# Teaching a Nanobody to Hold a NUDIX Hydrolase

The target is a NUDIX hydrolase from Clostridiaceae, and the chain used here may be only one domain of the full protein. NUDIX enzymes typically cleave nucleoside diphosphates linked to some other chemical group. The binder is a nanobody, a single antibody domain that reaches its target mostly through three loops, CDR1, CDR2 and CDR3.

Target sequence: MKEIIKSKEQVYQGKIFNVERVLVELPNGQDGIRDILRHPGAVAILAVNDHNEILMEKQYRTALDRVIFEIPAGKVDPGEEKASTAIRELEEETGFTTQNIELLGDVALAAGYSDEVISIYLAKDLVAGSDKPDDDEFLEWEFIPKDMVMELIRSNFIQDSKTICAMLYFEMRMKL

Starting nanobody: EVQLVESGGGLVQAGGSLRLSCVASGITLDDDLNAWYRQPPGNERDWVATINDVTPSYADSVKGRFTVSRDNAKNTLYLQMNSLEPEDTATYYCWDWLASIWGQGTLVTVSS

This is the structural model for those sequences.
């Protein structure tokens, strides 16, 4: 079933991702064209407090033209370990930090045309930063009870894929 | 001025019913997410019910007994509470997601 790469051409260079046009040989021997979005990868953080509440952010998403409810996330910087990125992004967006972080899983968001993978981390034992630089550097966030988040997913109010996947991983862990 | 004002609390016998109201001013509840929470005396705040558009959700402890609804023309959120139990005694708060605001609360006391 493998498609053999015959050539590639970069057709777009953006701030966040690139697009390559790839000529492939299909399993039947015919040529195919694949426009592939190349992305450096991201992390997302499922931060849970001692009251079983999920740290959720309100964020305006230009691509959707609305405010959505999602867990913190950020792009991985070159040379940075993903767990370190998760801790950094959590602190930058919310002021919380932690010594207790672990990988829940990796999610391919749109495998039909993108190589973007989001690594989802569970953060526990949260510590509030007392030395926030200023208030306008943080996103709006709230702690939301886990069961409420699950109902917001069930009712399709939460549509953000990394958030849905994070809650799935978390629920599966709680059953084990 | 943006605010949420709860009303309808009071003293009720176990098995009874109450209807709480939450009137919003300075914001519109339409196309928003709203919730009811409660804080039992000496305890932490608990989630009770949430409504987005017309889709309600409930905490397990109140399913089948409580009904949340919203009248967008009156800009008012409601909580119908039936088959009340002493464990439902709490101050009840309404909450608005987009504006991130809480009401002042209305006290419900359920006597045995």
């Amino acid at each position: 079933m493998k498609e053999i790469i015959k050539s590639k051409e970069q057709v777009y260079q953006g701030k966040i991702f690139n697009v390559e046009r790839v000529l492939v040989e299909l399993p039947n021997g015919q040529d195919g064209i694949r426009d592939i979005l190349r992305h450096p990868g991201a992390v997302a953080i499922l931060a849970v407090n001692d009251h079983n509440e999920i740290l959720m952010e309100k964020q305006y998403r230009t691509a959707l033209d609305r405010v959505i409810f999602e867990i913190p996330a950020g792009k991985v910087d070159p040379g940075e370990e993903k767990a370190s990125t998760a801790i950094r992004e959590l602190e930058e967006e919310t002021g919380f930090t932690t010594q207790n972080i672990e990988l829940l899983g990796d999610v391919a968001l749109a495998a039909g045309y993108s190589d973007e993978v989001i690594s989802i981390y569970l953060a526990k034992d949260l510590v509030a930063g007392s030395d926030k630089p200023d208030d306008d550097e943080f996103l709006e966030w709230e702690f939301i009870p886990k069961d409420m988040v699950m109902e917001l997913i069930r009712s399709n109010f939460i549509q953000d894929s990394k958030t849905i996947c994070a809650m799935l991983y978390f629920e599966m862990r709680m059953k084990l | 001025e943006v605010q949420l004002v709860e009303s309808g609390g009071g003293l009720v016998q176990a098995g009874g019913s109450l209807r709480l109201s939450c009137v919003a001013s300075g914001i519109t509840l339409d196309d928003d997410l709203n919730a009811w929470y409660r804080q039992p005396p000496g305890n932490e705040r608990d989630w009770v019910a949430t409504i987005n558009d017309v889709t309600p959700s409930y905490a397990d402890s109140v399913k089948g007994r409580f009904t949340v609804s919203r009248d967008n023309a009156k800009n008012t959120l409601y909580l119908q509470m039936n088959s009340l139990e002493p464990e439902d005694t709490a101050t009840y708060y309404c909450w608005d997601w987009l504006a991130s605001i809480w009401g002042q609360g209305t006290l419900v006391t359920v006597s045995s």

Residues are numbered by simple count along each chain, not by an antibody scheme. Both the complexes and the verdicts on binding come from computer modelling; nothing here was measured in a laboratory.

## The site and the starting contacts

The nanobody sat on a mixed surface of the target. One side was a helix carrying Met148 and Leu152, which are greasy, among the charged residues Asp147, Glu151 and Arg154. Beside it lay strands with Lys58, Val67, Ile68, Phe69, Glu142, Ile144 and Pro145, and the loop residues Glu140 and Phe157.

In the starting model, the binder's Leu33 (CDR1) rested on target Leu152 and Phe157, and its Asn52 (CDR2) also touched Phe157. Binder Ser57 lay against target Glu151. In CDR3, Trp95 met target Glu142, Ile144 and Met148, while Trp97 covered Lys58, Val67, Ile68, Phe69 and Phe157. Binder Ser100 hydrogen-bonded to target Lys58.

Each round below tested one or two swaps against the running best, which at first was this starting design.

## CDR1 and CDR2 over the helix

The first round paired Leu33Ile in CDR1 with Ser57Leu in CDR2. The double variant was far less likely to bind, by the model, and the running best stayed put. Leu33 had been touching target Leu152 and Phe157, and Ser57 target Glu151; the new complex could not be placed with any certainty, so its contacts can't be read. One plausible reason is that Leu57 set a greasy side chain beside a charged glutamate, though the pair leaves each swap's share unknown.

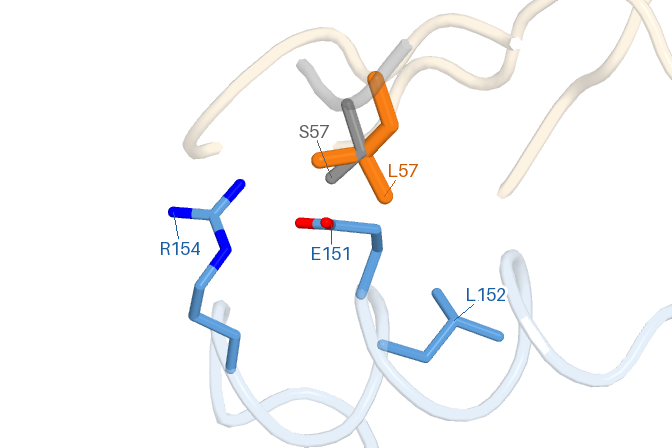
Close-up of Ser57Leu, with the old side chain in gray, the new one in orange and target residues Glu151, Leu152 and Arg154 in blue. The close-ups each come from a single predicted structure, whose polar contacts are dashed; the discussion ignores those that don't recur across predictions.

The next round combined Asp32Asn in CDR1 with Val54Asp in CDR2. Computed binding went up, and the double variant became the running best. Neither position touched the target steadily before or after. The visible change was at the binder's framework residue Arg45, which gained a salt bridge with target Glu53 and a hydrogen bond to the backbone of target Phe143. Those contacts may have helped, but the link to the two swaps is indirect, and the credit can't be divided between them.

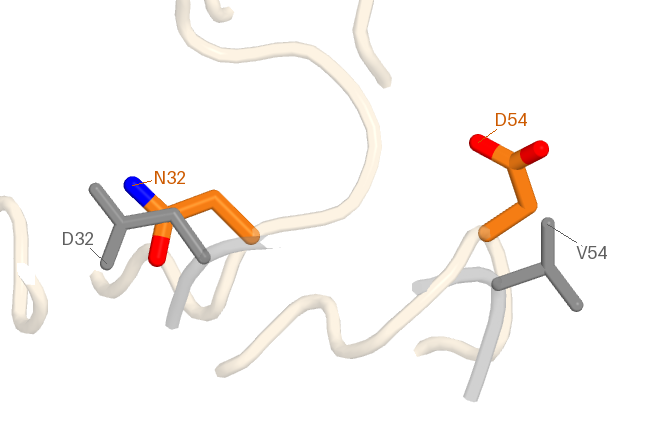
Close-up of Asp32Asn and Val54Asp, with no target residue near enough to be drawn.

Asn52Leu in CDR2 then came together with Ser100Lys in CDR3. This pair ranked far lower, and neither swap was kept. In the running best, Asn52 lay on target Phe157, and Ser100 hydrogen-bonded to target Lys58 and Glu140. The model gave no dependable placement for the variant. A likely contributor is charge: Lys100 would bring a second positive group close to target Lys58.

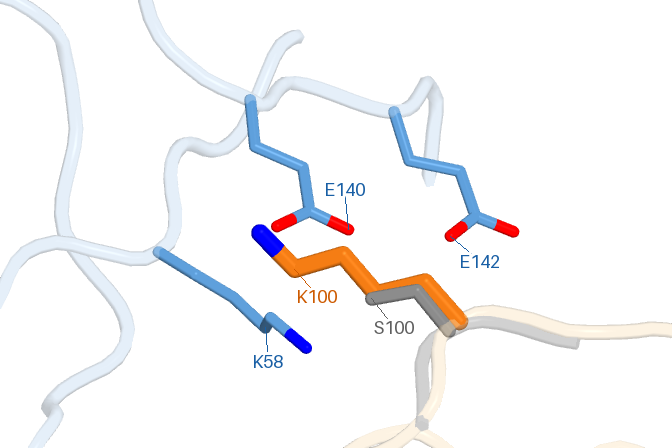
Close-up of Ser100Lys laid onto the earlier design's pose, with target residues Lys58, Glu140 and Glu142.

Another round joined Leu33Gln to Asn52Asp. Computed binding dropped steeply, so the running best was unchanged. Both original side chains had rested on target Phe157, with Leu33 also on Leu152, and the new arrangement was too uncertain to interpret. Presumably a polar glutamine and a charged aspartate suited these greasy target residues poorly, but the two effects were not separated.

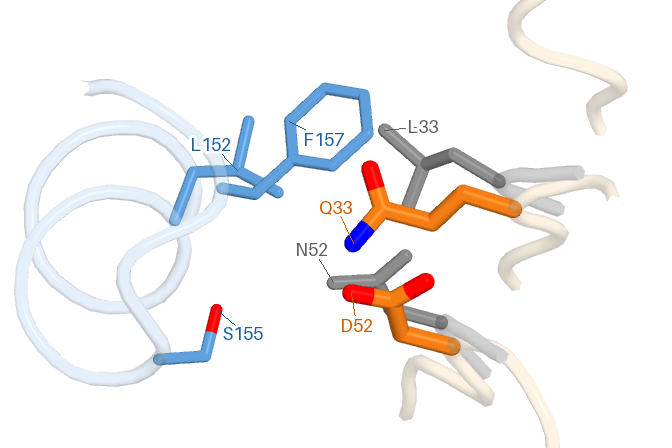
Close-up of Leu33Gln and Asn52Asp, with target residues Leu152, Ser155 and Phe157.

## The CDR3 tryptophans and the loops beside them

Trp95Thr was tried alone. The model made it far less likely to bind, and the tryptophan stayed. Trp95 had hydrogen-bonded to target Glu142 and covered Ile144 and Met148; Thr95 held no steady contact. Framework contacts from binder Tyr37 to target Pro145 and from binder Glu44 to target His51 vanished too, while binder Leu98 picked up target Val67. The likely reason is size: threonine is too small to replace the broad aromatic surface.

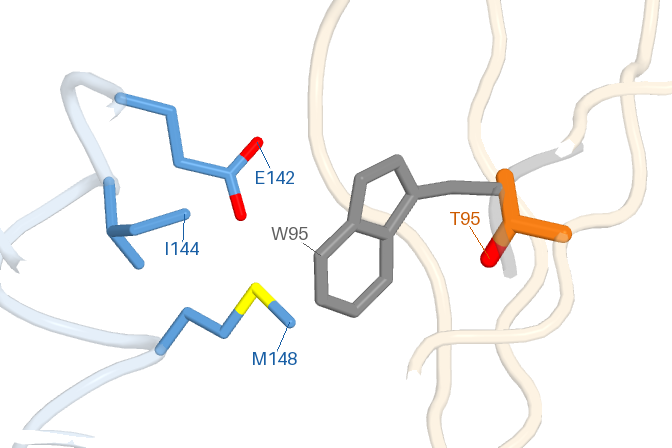
Close-up of Trp95Thr, with target residues Glu142, Ile144 and Met148.

Asn52Thr, also alone, came next. The computed ranking was essentially level with the running best, so the swap was not adopted. Thr52 still rested on target Phe157, which may be why little changed. Binder Arg45 lost its contacts with target Glu53 and Phe143, and binder Ser100 its bond to target Glu140, yet the prediction held steady. Those polar contacts therefore look less decisive than they first appeared.

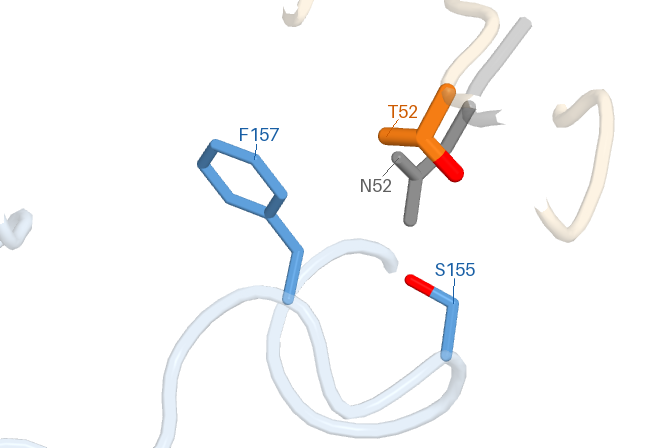
Close-up of Asn52Thr, with target residues Ser155 and Phe157.

Trp97Met and Ser100Gln were introduced as a pair in CDR3. By the model, binding became much less likely, and both were dropped. Trp97 had spread over target Lys58, Val67, Phe69 and Phe157, with its backbone hydrogen-bonded to Lys58. No trustworthy pose emerged for the replacement. Methionine is greasy but lacks an aromatic ring, a probable handicap here, although Gln100 may have shared the blame.

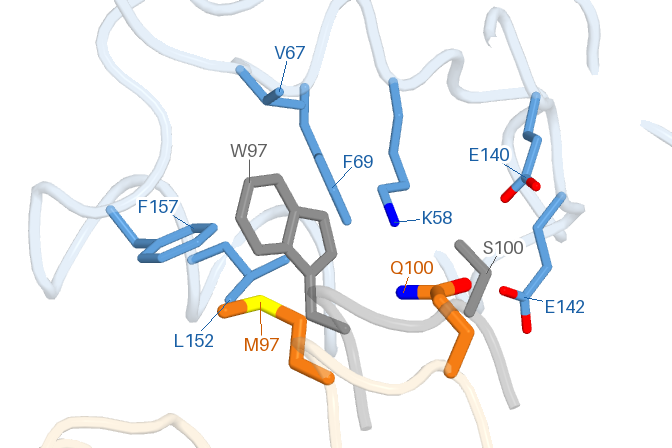
Close-up of Trp97Met and Ser100Gln, with target residues Lys58, Val67, Phe69, Glu140, Glu142, Leu152 and Phe157.

A CDR1 round set Leu33Met beside Ala35Tyr. The pair fell far down the ranking, leaving the running best in place. Met33 kept the contacts with target Leu152 and Phe157, and Tyr35 even gained a hydrogen bond to target Glu142 and lay against Met148. Meanwhile, binder Trp95 lost its contact with Met148. Perhaps the bulky tyrosine crowded Trp95, but the contacts alone don't account for so large a predicted loss.

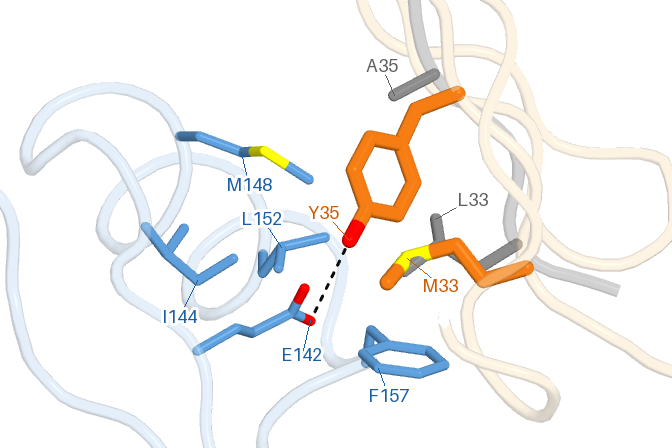
Close-up of Leu33Met and Ala35Tyr, with target residues Glu142, Ile144, Met148, Leu152 and Phe157.

## Around Lys58, Glu151 and Phe157

Ser57Leu returned, this time with Ser100Glu. Computed binding went down sharply, and the running best survived. Ser57 had by now both touched and hydrogen-bonded to target Glu151, while Ser100 bonded to target Lys58 and Glu140. The contacts after the swaps could not be resolved. Glu100 might have suited Lys58, but it would also have put like charge near Glu140, a possible reason for the loss alongside greasy Leu57.

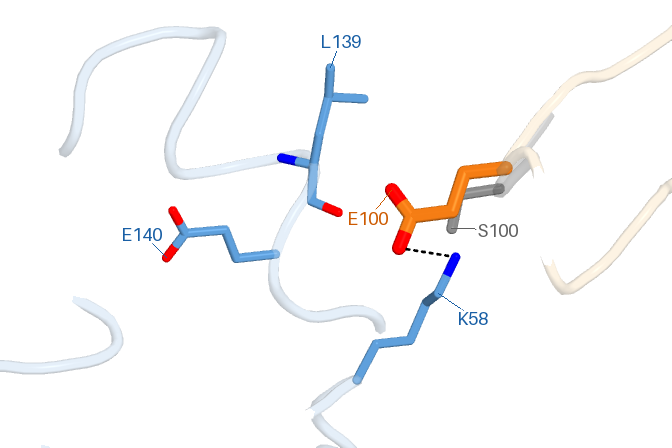
Close-up of Ser100Glu, with target residues Lys58, Leu139 and Glu140.

Trp97Leu was a single swap. It ranked far lower than the running best and was set aside. The tryptophan's contacts with target Lys58, Val67, Phe69 and Phe157 had no reliable counterpart in the new model. Since leucine is also greasy, the inference is that this spot needs the size and aromatic character of tryptophan, not just any water-avoiding side chain.

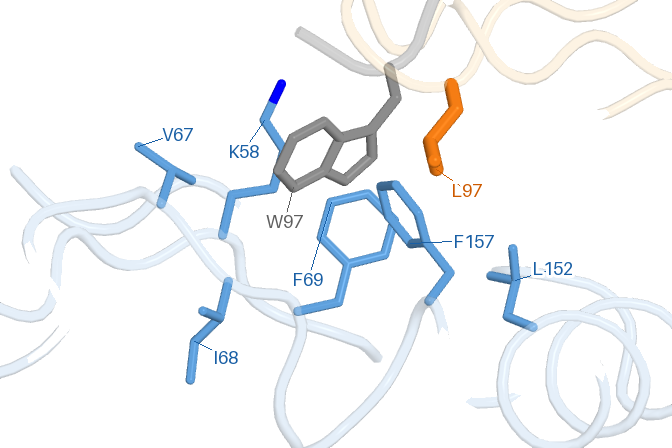
Close-up of Trp97Leu, with target residues Lys58, Val67, Ile68, Phe69, Leu152 and Phe157.

Leu33Gly was then coupled with Ser100Thr. The model rated the result much less likely to bind, so nothing was carried forward. Glycine has no side chain with which to cover target Leu152 and Phe157, which probably hurt. Thr100 kept a hydroxyl group near target Lys58 and Glu140, but with the pose left uncertain, its own effect is unknown.

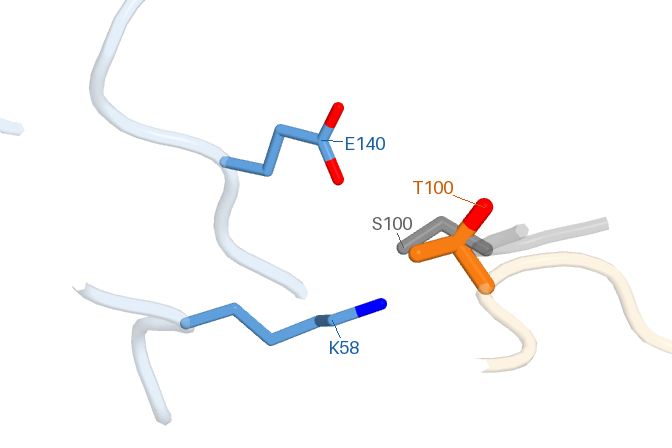
Close-up of Ser100Thr, with target residues Lys58 and Glu140.

Leu33Thr was examined without a partner. Predicted binding collapsed here too, and Leu33 remained. The running best had Leu33 on target Leu152 and Phe157; the variant's contacts were not confidently modelled. Threonine is smaller and more polar than leucine, so it likely offers these greasy neighbours too little.

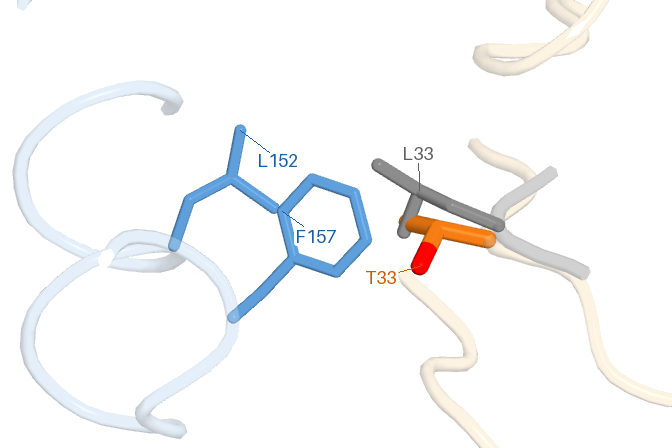
Close-up of Leu33Thr, with target residues Leu152 and Phe157.

Two histidines followed, Asn52His and Ser100His. The pair ranked lower, a clear loss but a milder one than most, and the running best held. His52 kept target Phe157 and added contacts with target Ser155, including hydrogen bonds. His100 gave up target Lys58 and Glu140 for Glu142, and binder Arg45 again lost its target contacts. These changes don't plainly explain the drop; they do show that new hydrogen bonds need not raise predicted binding.

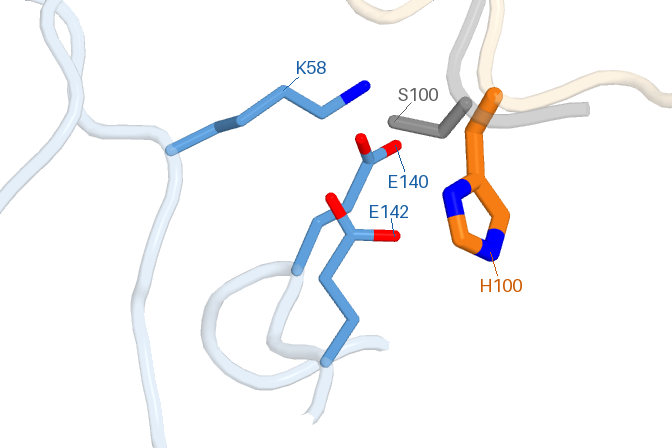
Close-up of Ser100His, with target residues Lys58, Glu140 and Glu142.

## CDR2 and CDR3 at the edges

Ser57Gly was a lone swap in CDR2. Computed binding rose, and Gly57 joined the running best. The change gave up the serine's hydrogen bond to target Glu151, leaving only a marginal touch, and binder Arg45 lost its target contacts. Binder Asn52 gained a hydrogen bond to the backbone of target Ser155. The contacts give no clear reason for the gain, though they suggest that the bond to Glu151 was worth little.

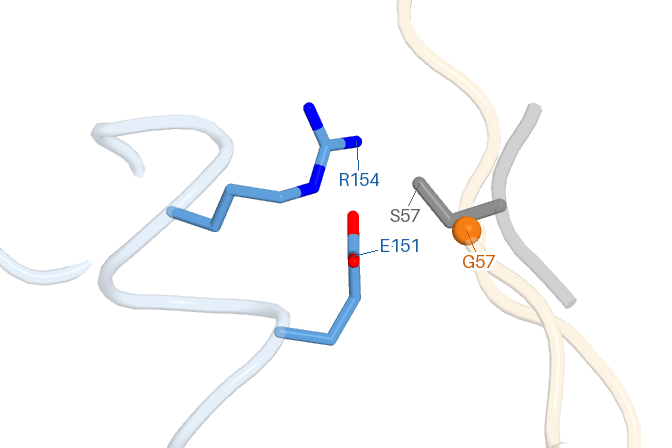
Close-up of Ser57Gly, with target residues Glu151 and Arg154.

Trp95Thr was tested again, now with Ser100Gly. The double variant was far less likely to bind, by the model, and was discarded. Thr95 once more failed to replace the tryptophan's contacts, here with target Glu142 and Met148, and Gly100 barely reached Lys58. Binder Asp60 also ended up near target Asp147, an unfavorable meeting of like charges. Losing the large aromatic ring is the likeliest cause, since Trp95Thr had failed alone; Gly100's part is unclear.

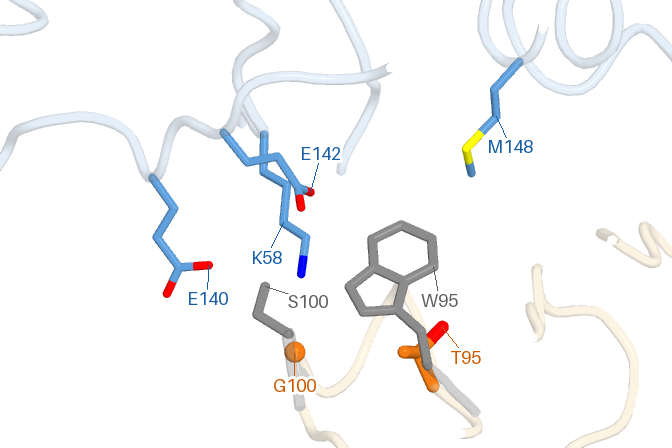
Close-up of Trp95Thr and Ser100Gly, with target residues Lys58, Glu140, Glu142 and Met148.

Asn52Thr also reappeared, accompanied by Ala99Pro in CDR3. This combination ranked higher and became the running best. Thr52 stayed on target Phe157 but lost the asparagine's bond to Ser155, and Pro99 made no steady contact itself. Binder Leu33 gained target Phe69, Trp95 gained Ile144 and Leu98 gained Val67, while hydrogen bonds from Leu98 and Ser100 to Lys58 disappeared. The added greasy contact may explain the gain. Proline's stiff backbone could have helped, but the pair was never split in this background.

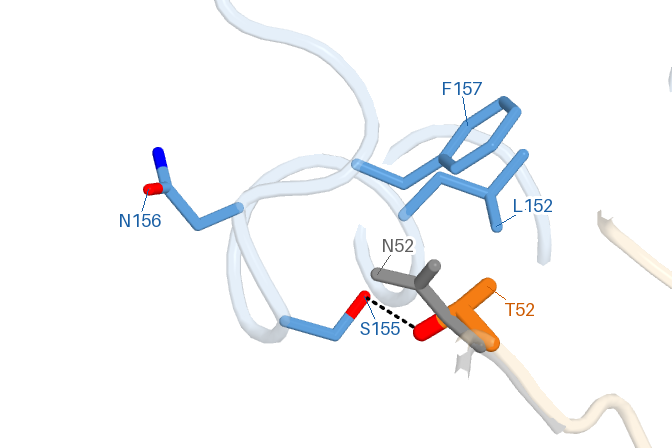
Close-up of Asn52Thr, with target residues Leu152, Ser155, Asn156 and Phe157.

That last running best is the overall best, carrying Asp32Asn, Asn52Thr, Val54Asp, Ser57Gly and Ala99Pro. It ranked far above the starting design, with a confidently modelled interface, though whether it truly binds is unknown.

Final nanobody: EVQLVESGGGLVQAGGSLRLSCVASGITLDDNLNAWYRQPPGNERDWVATITDDTPGYADSVKGRFTVSRDNAKNTLYLQMNSLEPEDTATYYCWDWLPSIWGQGTLVTVSS

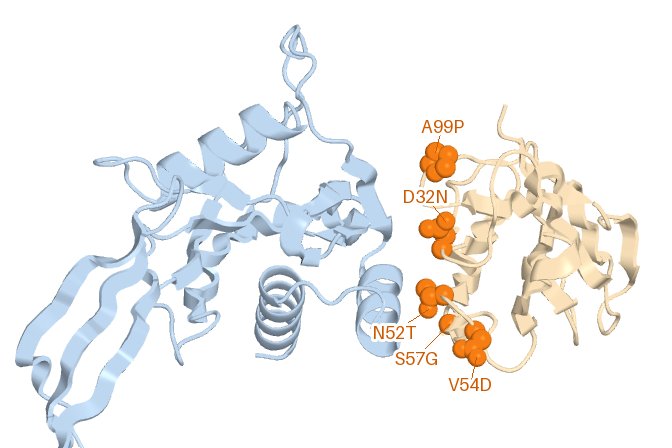
The whole final complex, with the target in pale blue, the nanobody in pale orange and the side chains that differ from the start shown as orange spheres.

## What this target wants from a binder

The predictions favor a greasy, aromatic core. Binder Trp97 should cover target Lys58, Val67, Ile68, Phe69 and Phe157; leucine failed there alone, and methionine failed in a pair. Binder Trp95 should span target Glu142, Ile144 and Met148, where threonine failed both alone and in company. Leu33 belongs against target Phe69, Leu152 and Phe157. Threonine was clearly poor there by itself, while isoleucine, glutamine, methionine and glycine appeared only in losing pairs.

Around that core, modest side chains fared best. At position 52, threonine kept contact with target Phe157 and was neutral alone, then part of a winning pair; leucine, aspartate and histidine all sat in losing pairs. At position 57, glycine was favored over serine, and leucine is best avoided near target Glu151, though it was never tested alone. Serine at position 100 outlasted lysine, glutamine, glutamate, threonine, glycine and histidine, but every one of those had a partner, so the case for serine is suggestive only. Tyrosine at position 35 carries the same doubt.

Some gains came from residues that don't touch the target: Asn32 with Asp54, and perhaps Pro99. Their individual worth is unresolved. Overall, the predictions favor protecting the two tryptophans and Leu33 first, then adjusting the small residues around them, without assuming that each extra hydrogen bond is an improvement.